Scientist: The target is endoribonuclease YbeY from Desulfomonile tiedjei: MEILINNRQKRIEIDLQELQKKTERILEDLGCNADTVVSIAVVDNPEMAELNFQYRGKEGPTNVLSFSQREGEIQSAHPHLLGDIVISADRAADDAQALNYTNDEMVLYLLIHGILHLVGYEHQEPSQAFTMEQMVEEIFRKFYPSLPE

The starting minibinder is: QEFIKPNEIDKLAALLGNFEYLRRRNPKITIKSVKRFVEKKGDKEIIRIIYEYSDGSKIEKVLRV

Computed backbone of the complex, before any changes:
Amino acid sequence: MEILINNRQKRIEIDLQELQKKTERILEDLGCNADTVVSIAVVDNPEMAELNFQYRGKEGPTNVLSFSQREGEIQSAHPHLLGDIVISADRAADDAQALNYTNDEMVLYLLIHGILHLVGYEHQEPSQAFTMEQMVEEIFRKFYPSLPE
Amino acid sequence: QEFIKPNEIDKLAALLGNFEYLRRRNPKITIKSVKRFVEKKGDKEIIRIIYEYSDGSKIEKVLRV
């Protein structure tokens, strides 16, 4: 697996080796191939707001954006490239404080959310009995089993 | 069909790892165009982005929040 990490912010400290290891474990647990490539960018609110405006036409930042390659109509020459996940560190830190999580816990939570979008989890769960939120919680507890929610 | 403005293409593309992945394999690769398509299904908005590169390759992405 190839995990491309681009840390572009100074609001929070990111352990890149741990983030890579956790990402690899999540992708393996989801049954992704050993040649899977995923990109993670950790940005500040100004850069997230630019992405959000340019790609979604929405003003202001959001906490996570996912750019999924597996759902497109045009077949890529790079089928192992899963896509990109962009996380705002400013939003992660603010959300962590509001919800009484650590920064590392909140970043992981947003990362799992982004990965599930990339693998097309929402398309596989048409019933209300199966939600992306339940899968996020299940995966998150593998890393932090004693945390609520 | 909407276009992302040319002066924003290089900046936004530098954030996304698919361009870095391509540059590792072709260091001279550049972005020719980025096209944005918005499709509504009921209350849901589906945004597709098509990247075209200087080597003629294309990548399509679906944006999720």

Where do they meet?

Colleague: The binder's first helix lies against target Leu51, Gln54 and Tyr55, and its second near target Ser39, His78 and Asp84. Its last strand pairs with the target's strand at Ser66 and Ser68. All structures and binding outcomes here come from prediction, not measurement.

Scientist: In the first round, would I59V make a stronger or weaker binder?

Colleague: Neither; it is predicted to be comparable. Valine touches target Gln69 as isoleucine does, so the extra carbon seems dispensable.

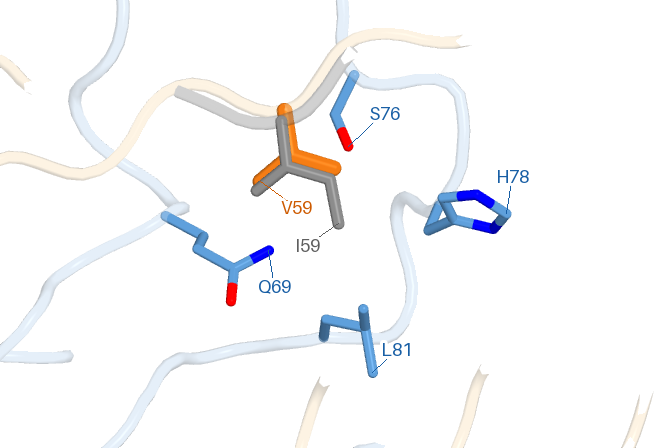
I59V near target Gln69 and His78, with the old side chain gray, the new one orange and target residues blue. These views use one predicted model apiece and draw its polar contacts as dashes; the discussion ignores those that don't recur across predictions.

Scientist: How would binding shift with Y21K and R24N together?

Colleague: It would likely weaken. In the second helix, Tyr21 rests on target Val37 and His78, and Arg24 forms a salt bridge with target Glu2. The variant has no reliable placement, so neither edit can be singled out.

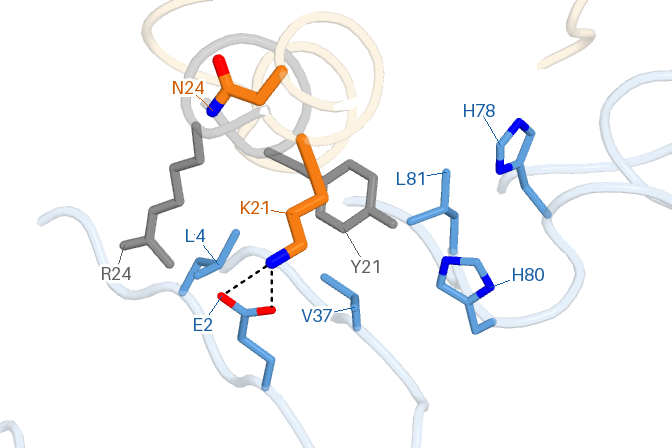
Y21K and R24N near target Glu2, Val37 and His78.

Scientist: Does S57E, in the last strand, reduce affinity?

Colleague: No, predicted affinity stays about level. Neither serine nor glutamate holds a steady contact with the target here.

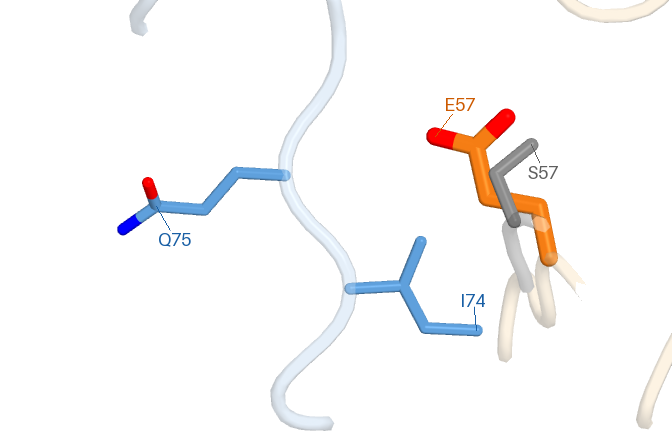
S57E near target Ile74 and Gln75.

Scientist: Is the binder stronger or weaker with L15S, in the first helix?

Colleague: Comparable, by prediction. Leucine leans on target Arg8 and Leu51. Serine still touches Leu51 and has a backbone hydrogen bond to Arg8, which may offset the lost bulk.

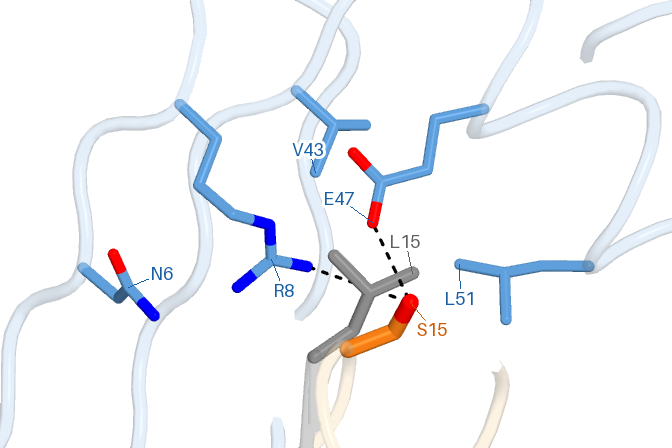
L15S near target Arg8 and Leu51.

Scientist: How would binding respond to L15Y?

Colleague: It would probably not shift. Tyrosine keeps leucine's contacts, reaches target Val43 and hydrogen-bonds to target Glu47. The position apparently accepts a range of sizes.

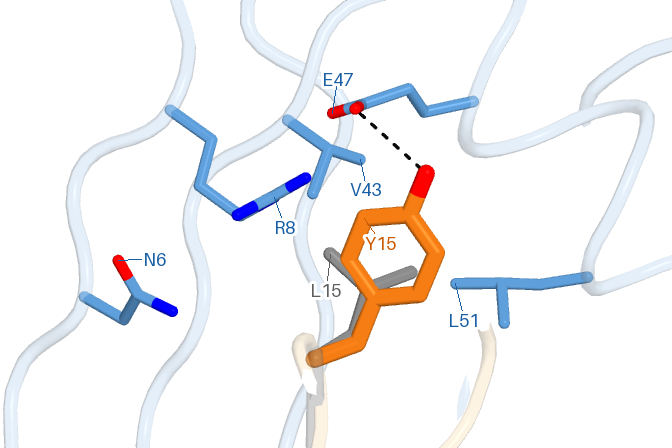
L15Y near target Arg8, Val43, Glu47 and Leu51.

Scientist: Does G17A, at the start of the second helix, cost affinity?

Colleague: No, the prediction is about unchanged. Glycine's backbone hydrogen-bonds to target Ser39 and Asp84, while alanine only grazes that patch. The contacts don't explain why this is tolerated.

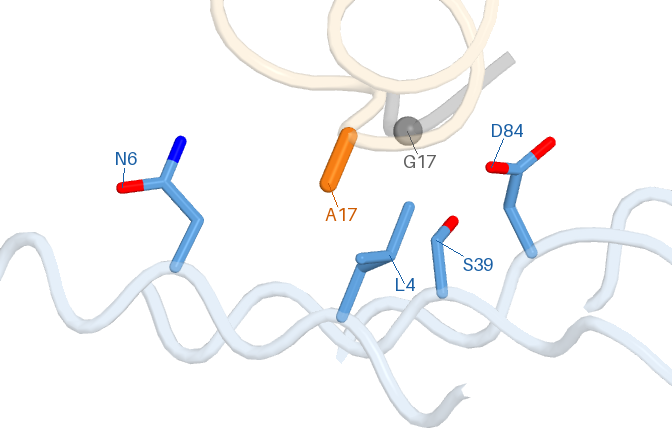
G17A near target Ser39 and Asp84.

Scientist: Would L16W with Y21L be stronger or weaker?

Colleague: Neither, as modelled. In the loop between the helices, tryptophan keeps target Phe67 and trades Asp84 for Tyr55. Leu21 keeps target His78 and exchanges Val37 for Leu4 and Leu81. Both positions seem to swap one nonpolar fit for another, and the starting sequence remains the working design.

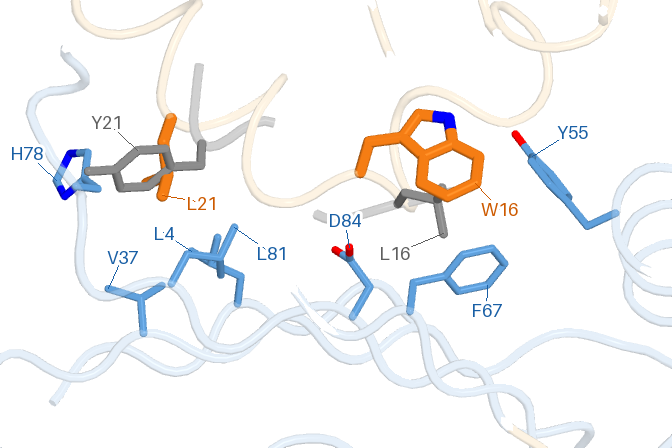
L16W and Y21L near target Leu4, Tyr55, Phe67 and Leu81.

Scientist: How would binding shift with E8L and N18L?

Colleague: It would probably strengthen, and this becomes the working design. In the first helix, Leu8 keeps the contact with target Gln54 and removes a negative charge near target Glu50. In the second, Leu18 retains asparagine's backbone hydrogen bond to target Asp84 and also nestles against Ser39, Leu81, Gly83 and Asp84. Less repulsion and better burial could both help; this round cannot separate them.

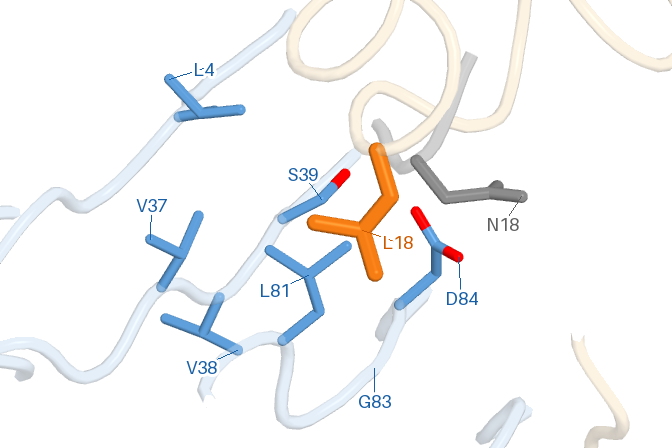
N18L near target Ser39, Leu81, Gly83 and Asp84.

Scientist: Does L12I, in the first helix, reduce affinity?

Colleague: Yes, predicted affinity falls. Leucine touches target Leu51, Gln54 and Tyr55, but isoleucine keeps only Tyr55. Branching closer to the backbone probably fits this surface less well.

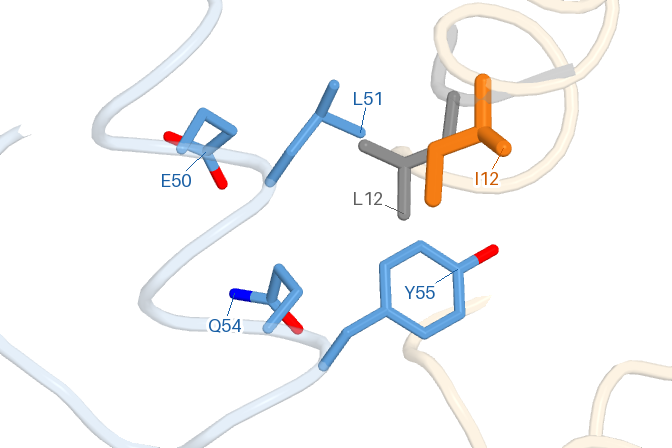
L12I near target Leu51, Gln54 and Tyr55.

Scientist: Would L63W, in the last strand, be stronger or weaker?

Colleague: Much weaker, by prediction. Leucine sits among target Tyr55, Arg56 and Phe67. With tryptophan the binder's position becomes uncertain, perhaps because the rings are too large for that space.

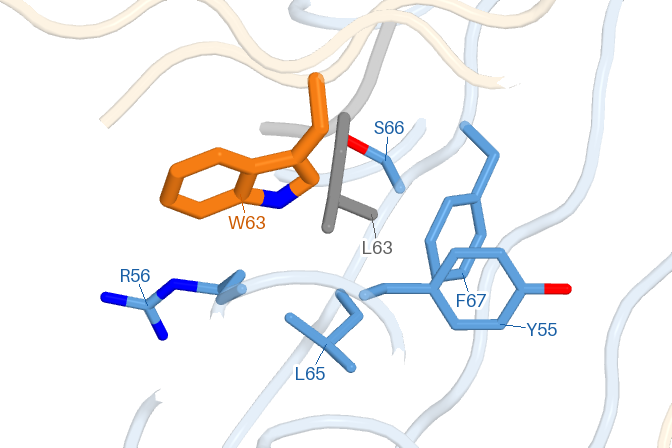
L63W near target Tyr55, Arg56 and Phe67.

Scientist: What would I49L, in the third strand, do to binding?

Colleague: It would probably strengthen it, so the edit joins the working design. Isoleucine at this stage touches only target Tyr55, whereas leucine also reaches Phe67. Its shape seems better suited to spanning the two rings.

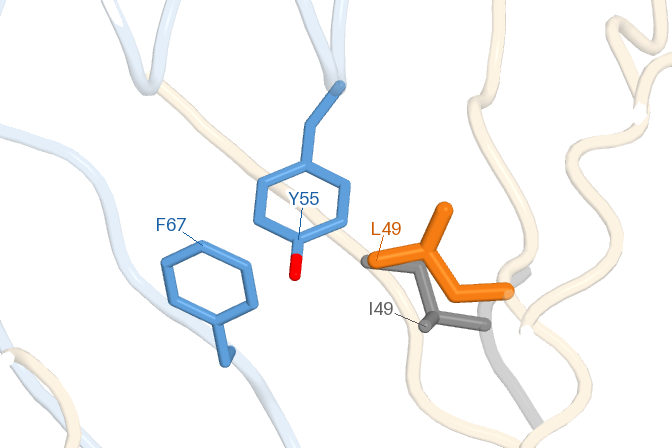
I49L near target Tyr55 and Phe67.

Scientist: Does S57E reduce affinity in this newer working design?

Colleague: No, it raises predicted affinity and is kept. Serine has no steady partner, while glutamate now hydrogen-bonds to target His78. The same edit was neutral earlier, so the intervening edits may have brought that histidine within reach.

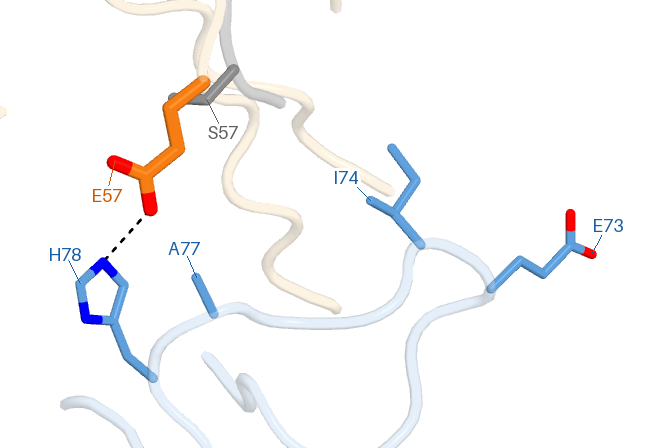
S57E near target Ile74 and His78.

Scientist: Would L18H with R64W be stronger or weaker?

Colleague: Weaker, as modelled. His18 adds a hydrogen bond to target Asp84 but loses the packing against Ser39 and Gly83. In the last strand, Trp64 keeps the backbone pairing with target Ser66 and touches more of the surface, yet gives up arginine's salt bridges to Glu71 and Glu122. Either loss could be responsible.

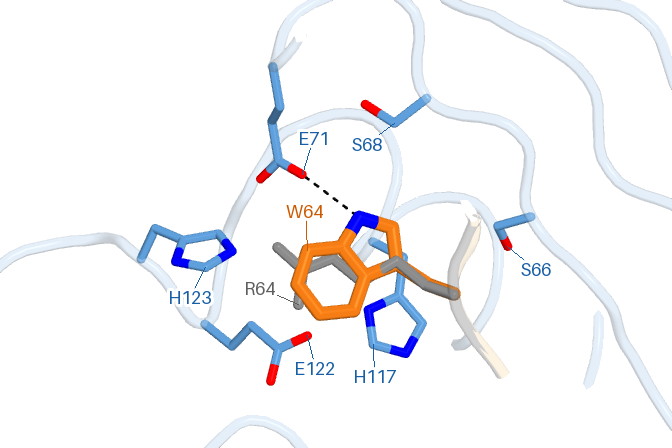
R64W near target Ser66, Glu71, His117 and Glu122.

Scientist: How would binding shift with L18A and R64K?

Colleague: It would likely weaken. Ala18 keeps its backbone bond but, of leucine's packing partners, touches only target Leu81. Lys64 bridges to target Glu71 but misses Glu122. Both replacements have less reach, and their effects can't be told apart.

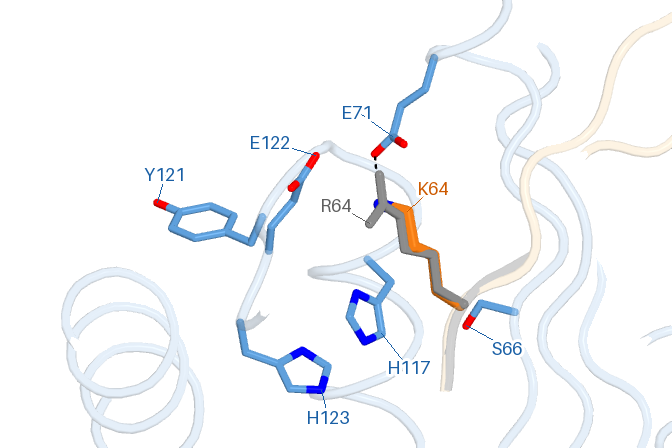
R64K near target Glu71, His117 and Glu122.

Scientist: Does L15K reduce affinity?

Colleague: Yes, the prediction drops. Lysine still touches target Glu47 and Leu51 and gains a salt bridge to Glu47, but binder Leu12 loses target Glu50 and Leu51, and binder Ile4 loses target Tyr55. Since serine and tyrosine were tolerated in the starting design, the cost may lie in disturbing these neighbors.

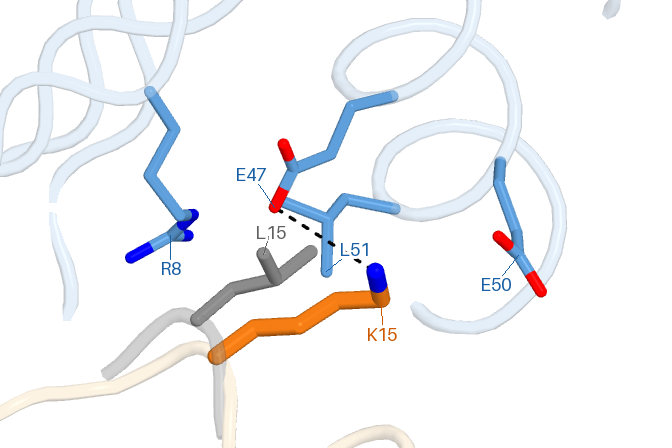
L15K near target Arg8, Glu47 and Leu51.

Scientist: Would V62N, in the last strand, be stronger or weaker?

Colleague: Far weaker, by prediction. The backbone pairing with target Ser68 survives, but valine's packing on target Glu71 gives way to a hydrogen bond with that residue's backbone. Asparagine favors strands less than valine does, which may contribute.

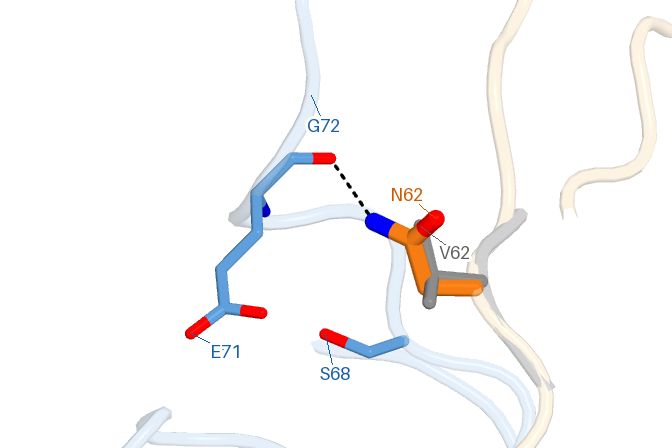
V62N near target Ser68 and Glu71.

Scientist: How would binding respond to K11R with L15K?

Colleague: It would likely weaken. In the first helix, Lys11 only brushes target Glu50, whereas Arg11 forms a salt bridge with it. Lys15 bridges to target Glu47 and Glu50. Yet binder Ile4 and Leu12 lose the same contacts as with L15K alone, and the added charge pairs apparently don't compensate.

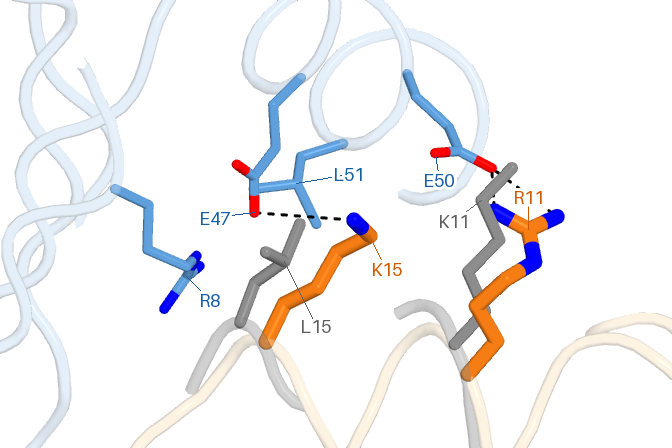
K11R and L15K near target Glu47, Glu50 and Leu51.

Scientist: Does L18N reduce affinity?

Colleague: Yes, predicted affinity falls sharply. Asparagine hydrogen-bonds to target Gln69 and the Gly83 backbone but gives up leucine's packing on Ser39, Leu81 and Gly83. Binder Leu22 also loses target Leu81. This reversal isolates position 18 and suggests that nonpolar bulk matters there more than extra hydrogen bonds.

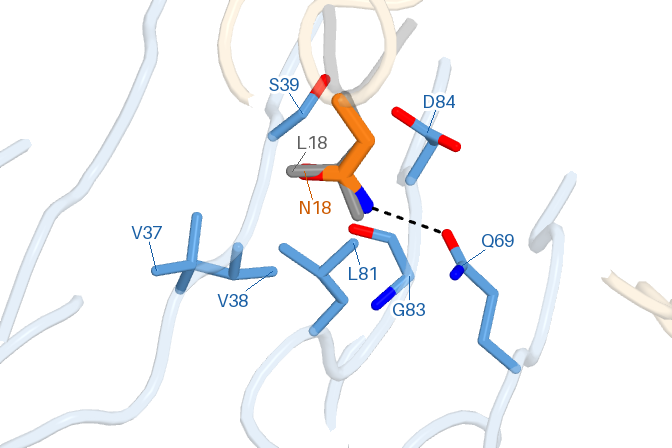
L18N near target Ser39, Gln69, Leu81 and Gly83.

Scientist: Which design is best overall?

Colleague: The one carrying E8L, N18L, I49L and S57E, predicted to bind far better than the start, with a confidently modelled interface: QEFIKPNLIDKLAALLGLFEYLRRRNPKITIKSVKRFVEKKGDKEIIRLIYEYSDGEKIEKVLRV

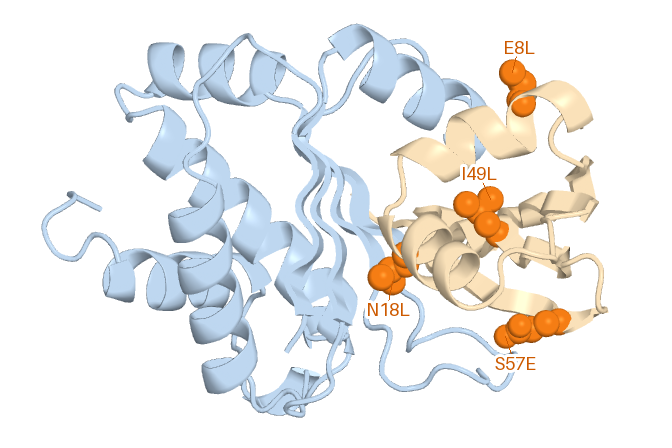
The final complex, with the target pale blue, the binder pale orange and side chains that differ from the start as orange spheres.

Scientist: So what does this target want from a binder?

Colleague: The predictions favor leucine at binder positions 12, 49 and 63, around target Tyr55 and the neighboring Leu51 and Phe67, and at position 18, against target Ser39 and Leu81. Along the paired strand they favor valine at 62 and probably arginine at 64, which reaches target Glu71 and Glu122. Glutamate at 57 helps when it can meet target His78. Leucine at 8 and a largely nonpolar residue at 21 are plausible, though neither was tested alone.

The predictions argue against tryptophan at 63, isoleucine at 12, lysine at 15 and asparagine at 18 or 62. On this surface, a new hydrogen bond or salt bridge is generally not expected to repay the loss of well-fitted packing.